Interviewer: The target is excreted virulence factor EspC from Saccharopolyspora: MSESVSVSGHQALYVDLDRAPELLAELDGVREKYEAAQDVAYELSRIMPPFGDDVTVEVFRQLGERAQGGERSLFDTAQGMIDWIDGFKAAVQKAIDEHKRIDNETWMA

The starting antibody Fv, numbered sequentially along each chain, is: VH: QVQLVQSGAEVKKPGASVKVSCKASGYSVTRFYTHWVRQAPGQGLEWMGEIGRSRDRKNYNEKFNTRVTMTRDTSTSTVYMELSSLRSEDTAVYYCVLVSFSYSSPDTNYWGQGTTVTVSS VL: DIQLTQSPSFLSASVGDRVTITCSASTSSYWIEWYQQKPGKAPKLLIYTVSNLQSGVPSRFSGSGSGTEFTLTISSLQPEDFATYYCHQLSSKTGTFGQGTKLEIK

Where do they meet?

Designer: On a largely helical surface presenting acidic Asp39 and Glu43, aromatic Tyr42 and Phe75, and Arg46. Residues marked heavy or light are the antibody's; all others are the target's. Every structure and change in binding here is predicted, not measured.

Interviewer: Light Ser91 rests against Met48, while light Ser28 and light Ser92 only graze the target. With alanine in place of light Ser28 and light Ser91, and phenylalanine in place of light Ser92, is the antibody less sticky?

Designer: No, it is predicted to be about equally sticky. Light Phe92 meets Arg46, but heavy Ser102 loses a hydrogen bond to Asp76, perhaps offsetting that.

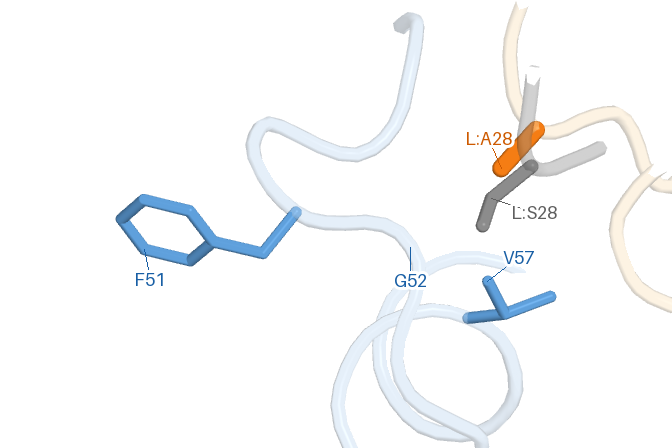
Alanine in place of light Ser28 near Phe51, Gly52 and Val57, with the old side chain gray, the new orange and target residues blue. Dashes in these pictures mark polar contacts in a single prediction; some don't hold up in repeat predictions, and the text doesn't count them.

Interviewer: Heavy Arg57 forms a salt bridge with Glu43; heavy Tyr103 lies against Gly70, Glu71 and Asp76. What happens with tyrosine in place of the arginine and glycine in place of the tyrosine?

Designer: Predicted binding stays put. Heavy Tyr57 contacts Tyr42 and Glu43, possibly compensating for the lost bridge and ring.

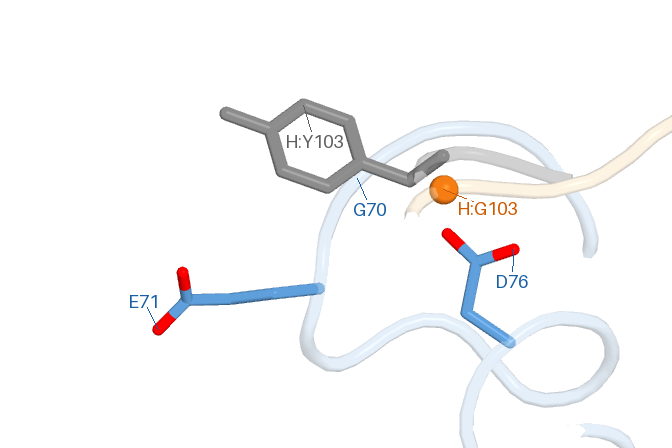
Glycine in place of heavy Tyr103, near Gly70, Glu71 and Asp76.

Interviewer: Heavy Glu50 hydrogen-bonds to Tyr42, and light Leu90 touches Arg46. Is leucine in place of heavy Glu50 neutral, with tyrosine in place of both heavy Arg57 and light Leu90?

Designer: Yes, roughly neutral in the prediction. Both tyrosines hydrogen-bond to Glu43, but the Tyr42 bond and heavy Arg53's salt bridge to Asp39 disappear, suggesting an even trade.

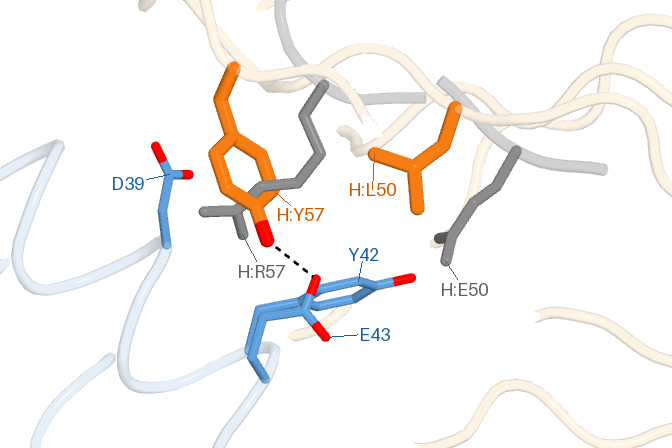
Heavy Tyr57 and heavy Leu50 replacing arginine and glutamate, near Asp39, Tyr42 and Glu43.

Interviewer: Heavy Ser54 brushes Glu35, and light Tyr30 contacts Pro49 and Arg61. Is a mutant with proline in place of heavy Glu50, arginine in place of heavy Ser54 and tryptophan in place of light Tyr30 an improvement?

Designer: No, a predicted step backward. Proline may distort the strand, but there is no reliable structure to show it.

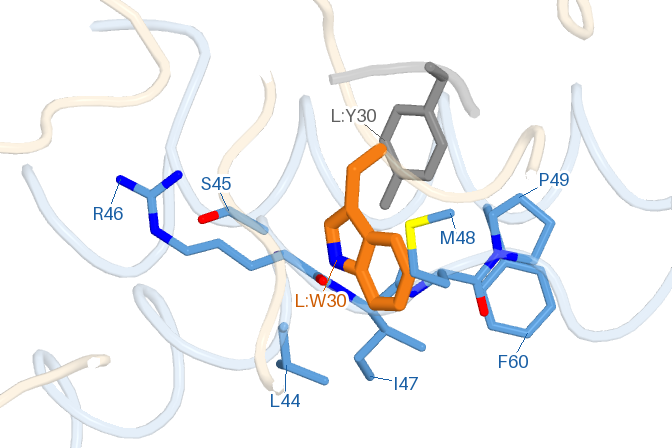
Tryptophan in place of light Tyr30, overlaid on the parent complex near Met48, Pro49 and Phe60.

Interviewer: Heavy Arg53 contacts Gln38 and Phe75 besides Asp39. Would leucine in its place mature affinity, alongside tyrosine in place of heavy Arg57 and glycine in place of heavy Tyr103?

Designer: Yes, computed affinity improves, and this becomes the parent sequence. Heavy Leu53 nestles against Glu35, Gln38 and Phe75, heavy Tyr57 hydrogen-bonds to Glu43, and heavy Gly103's backbone bonds to Gln68 and Asp76. The other two mutations are neutral as a pair, so leucine appears to make the difference, perhaps through a better fit.

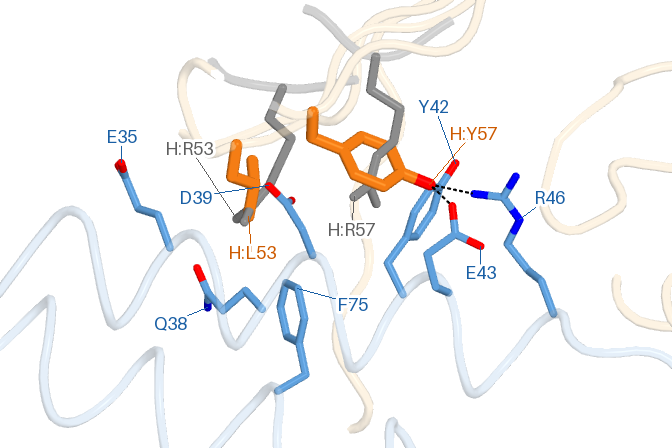
Heavy Leu53 and heavy Tyr57 replacing arginines, near Gln38, Asp39, Tyr42, Glu43 and Phe75.

Interviewer: Heavy Arg31 has no stable contact, heavy Ser102 skims Gln68, Phe75 and Asp76, and light Ser29 skims Met48. Do leucine, phenylalanine and lysine in their respective places reduce stickiness?

Designer: Yes, the mutant is predicted to be far less sticky. Its placement is uncertain, though phenylalanine might crowd the interface.

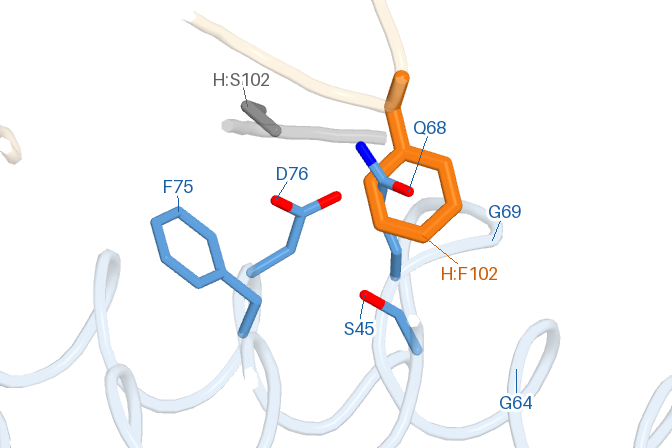
Phenylalanine in place of heavy Ser102, overlaid on the parent complex near Gln68, Phe75 and Asp76.

Interviewer: Heavy Tyr33 hydrogen-bonds to Gln38 and Asp39 and leans on Tyr42; heavy Arg55's backbone bonds to Glu32. What follows from asparagine in place of heavy Tyr33, tyrosine in place of heavy Arg55 and serine in place of heavy Arg31?

Designer: Predicted binding drops sharply, leaving no trustworthy arrangement. Losing heavy Tyr33's ring is one plausible cause.

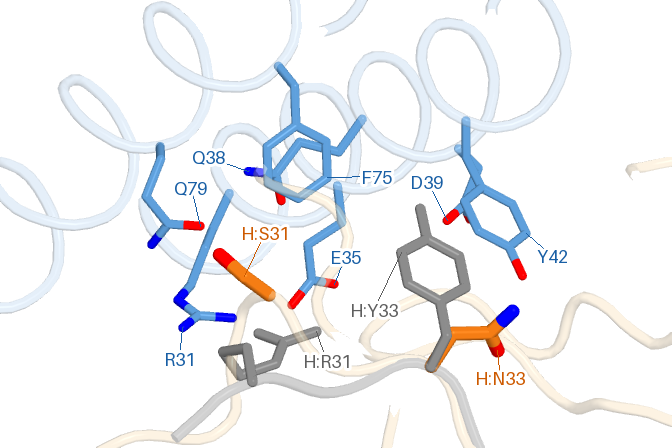
Heavy Asn33 and heavy Ser31 replacing tyrosine and arginine, overlaid on the parent complex near Gln38, Asp39 and Tyr42.

Interviewer: Is phenylalanine in place of heavy Tyr33 neutral, with threonine in place of light Ser91, whose backbone bonds to Arg46?

Designer: Yes, about neutral as modelled. Heavy Phe33 sits against Asp39, Tyr42 and Phe75 without hydrogen bonds, suggesting the ring matters more than the hydroxyl. Light Thr91 keeps the backbone bond and reaches Met48.

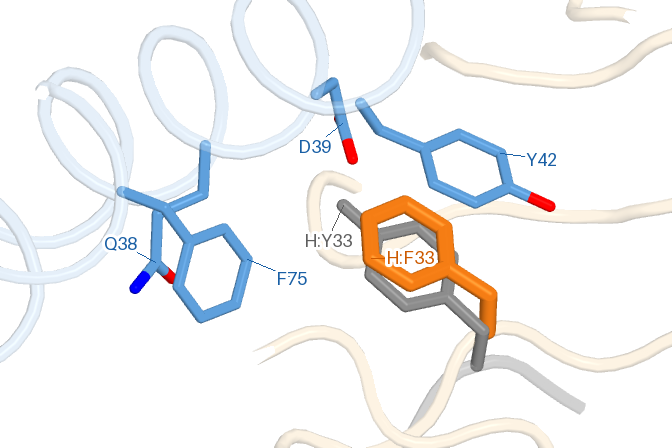
Phenylalanine in place of heavy Tyr33, near Asp39, Tyr42 and Phe75.

Interviewer: Neither heavy Asn109 nor light Val50 consistently touches the target. Do glutamate in place of the first and isoleucine in place of the second improve on the parent sequence?

Designer: Yes, a predicted improvement, and both are carried forward. Neither makes a lasting contact. Light Ser92 gains contact with Glu43, while heavy Glu50 leaves both Glu43's like charge and its bridge with Arg46. These shifts don't clearly explain the gain.

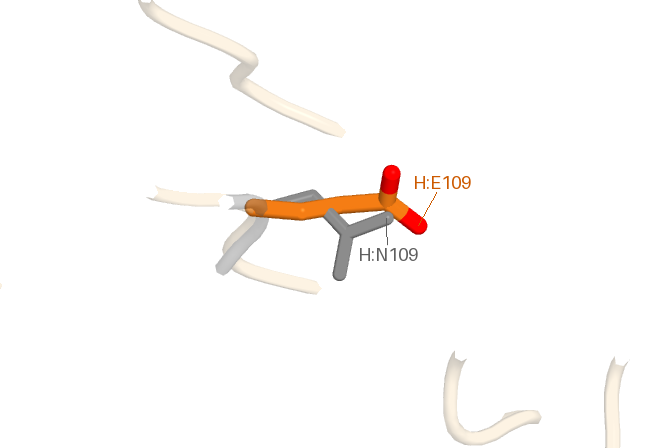
Glutamate in place of heavy Asn109, with no target residue close enough to draw.

Interviewer: Heavy Leu53 touches Glu35, Gln38 and Phe75; light Trp31 holds Ser45 and Arg46. Would lysine in place of that leucine and serine in place of that tryptophan mature affinity?

Designer: No, computed affinity stays flat. Heavy Lys53 hydrogen-bonds to Gln38 and Gln79, perhaps balancing the loss of its Phe75 contact and the tryptophan's interactions.

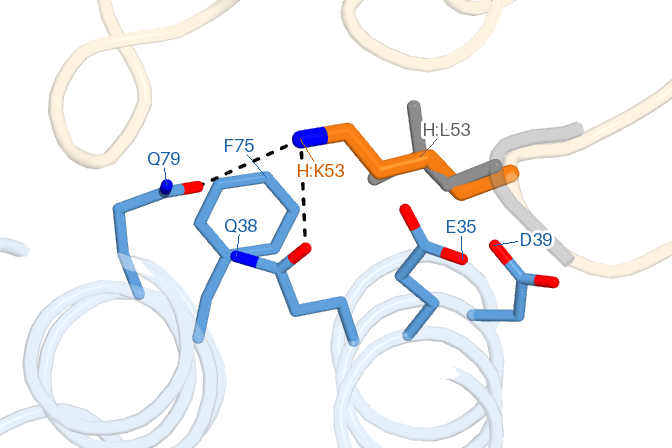
Lysine in place of heavy Leu53, near Gln38, Phe75 and Gln79.

Interviewer: Heavy Tyr33 now lies against Asp39, Tyr42 and Phe75, light Tyr30 grazes Arg61, and light Leu90 meets Arg46. With isoleucine, leucine and asparagine in their respective places, is the antibody less sticky?

Designer: Yes, far less, by prediction. Light Leu30 reaches Met48 and light Asn90 hydrogen-bonds to Tyr42 and Arg46, but heavy Ile33 retains only Tyr42. The lost ring may outweigh those additions.

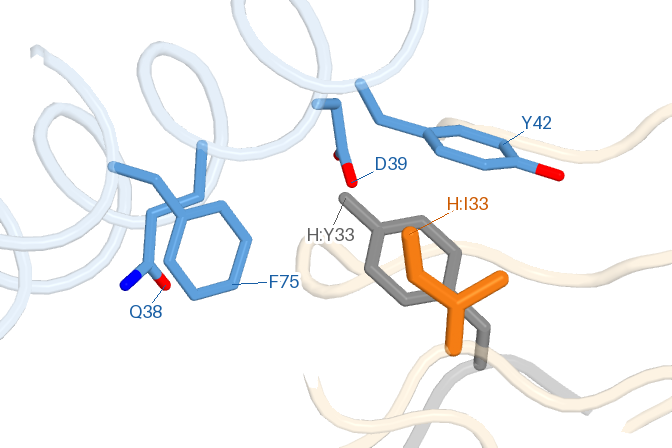
Isoleucine in place of heavy Tyr33, near Asp39, Tyr42 and Phe75.

Interviewer: Heavy Tyr33 and heavy Leu53 both touch Phe75. What happens with tryptophan in place of the former and glycine in place of the latter?

Designer: Expected binding falls steeply, and the complex is uncertain. Tryptophan may be too large, or glycine may leave a gap.

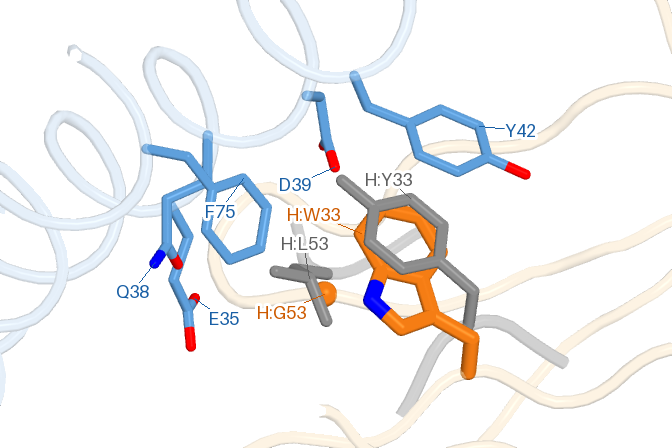
Heavy Trp33 and heavy Gly53 replacing tyrosine and leucine, overlaid on the parent complex near Gln38, Tyr42 and Phe75.

Interviewer: Heavy Gly103 brushes Gln68, Gly70 and Asp76. Is phenylalanine in its place neutral, with arginine in place of heavy Leu53?

Designer: No, it is predicted to be strongly detrimental. Heavy Phe103 meets Gly69 and Gly70, and heavy Arg53 trades Phe75 for bonds to Gln38 and Gln79. Lysine makes that trade in a neutral mutant, so the contacts leave this drop unexplained.

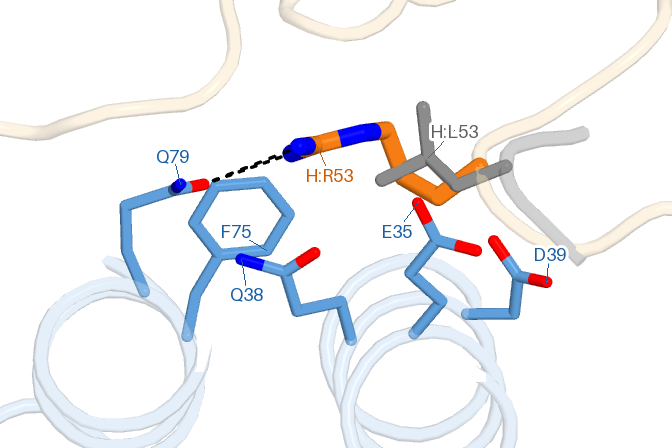
Arginine in place of heavy Leu53, near Gln38, Phe75 and Gln79.

Interviewer: Return to heavy Tyr33 on Tyr42, light Tyr30 near Arg61 and light Leu90 on Arg46. Are isoleucine, asparagine and tyrosine in their respective places an improvement?

Designer: No, a large predicted step backward, without dependable contacts. The missing heavy-chain ring is again a suspect.

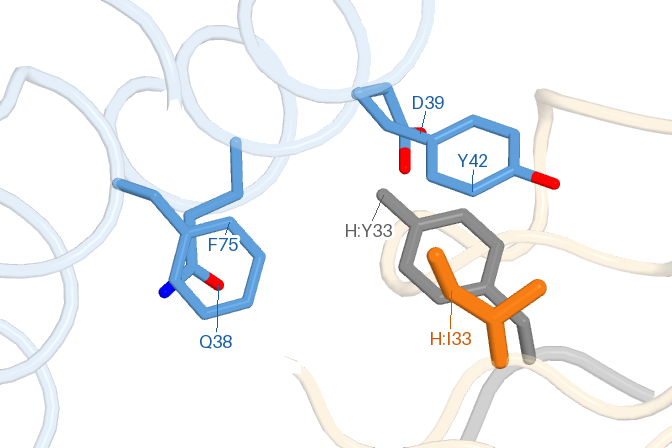
Isoleucine in place of heavy Tyr33, near Gln38, Asp39, Tyr42 and Phe75.

Interviewer: Heavy Gly103 and light Ser29 make only glancing contacts. Would phenylalanine and aspartate in their respective places mature affinity, with leucine in place of heavy Tyr33?

Designer: No, computed affinity erodes severely, with no convincing placement. Either heavy-chain mutation could be responsible, judging by related mutants.

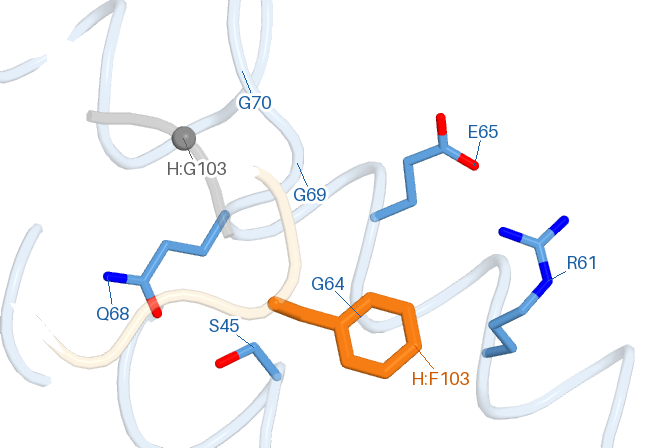
Phenylalanine in place of heavy Gly103, overlaid on the parent complex near Gln68, Gly69 and Gly70.

Interviewer: Heavy Phe101 rests on Tyr42 and Phe75; heavy Asp56 and heavy Ser105 lack stable contacts. With tyrosine, serine and threonine in their respective places, does stickiness fall?

Designer: No, this mutant is predicted to be stickier and becomes the parent sequence. Heavy Tyr101 keeps both aromatic partners, the other two stay out of steady contact, and heavy Arg31 gains a salt bridge to Asp86. That bridge, or shedding a negative charge near an acidic surface, may help.

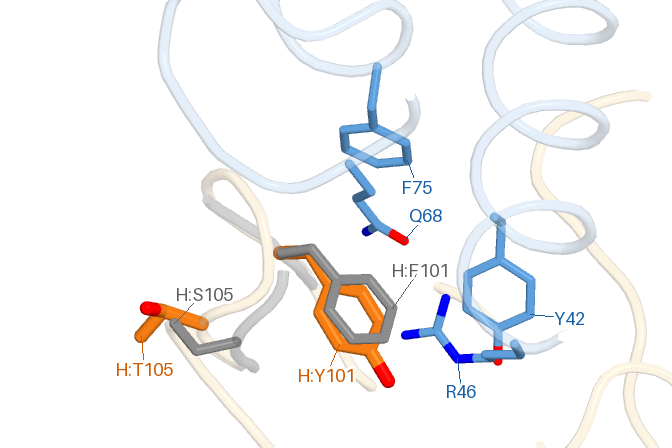
Heavy Tyr101 and heavy Thr105 replacing phenylalanine and serine, with Tyr42, Arg46, Gln68 and Phe75.

Interviewer: Which design is best overall?

Designer: That last one, predicted to bind far better than the start: VH: QVQLVQSGAEVKKPGASVKVSCKASGYSVTRFYTHWVRQAPGQGLEWMGEIGLSRSYKNYNEKFNTRVTMTRDTSTSTVYMELSSLRSEDTAVYYCVLVSYSGSTPDTEYWGQGTTVTVSS VL: DIQLTQSPSFLSASVGDRVTITCSASTSSYWIEWYQQKPGKAPKLLIYTISNLQSGVPSRFSGSGSGTEFTLTISSLQPEDFATYYCHQLSSKTGTFGQGTKLEIK

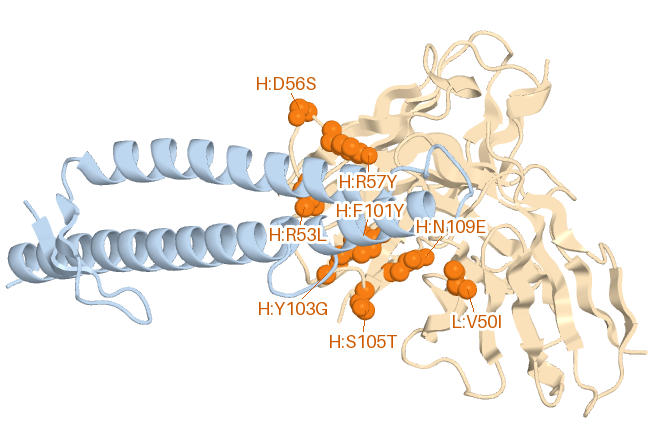
The final complex, with the target pale blue, the antibody pale orange and side chains differing from the start as orange spheres.

Interviewer: What does this target want from a binder?

Designer: The predictions favor rings against Tyr42 and Phe75, from heavy Tyr33, where phenylalanine also serves, and heavy Tyr101. Around them they favor heavy Leu53 against Gln38 and Phe75, heavy Tyr57 across Asp39, Tyr42 and Glu43, and a small heavy Gly103 bonding through its backbone. Heavy Arg31 and heavy Arg55 pair with acidic residues, while light Trp31, light Leu90 and light Ser92 surround Arg46, though the tryptophan appears replaceable.

They disfavor mutants with aliphatic residues, asparagine or tryptophan at heavy position 33, glycine at heavy 53, proline at heavy 50, or phenylalanine at heavy 102 or 103. Each comes with other mutations, so individual blame remains an inference.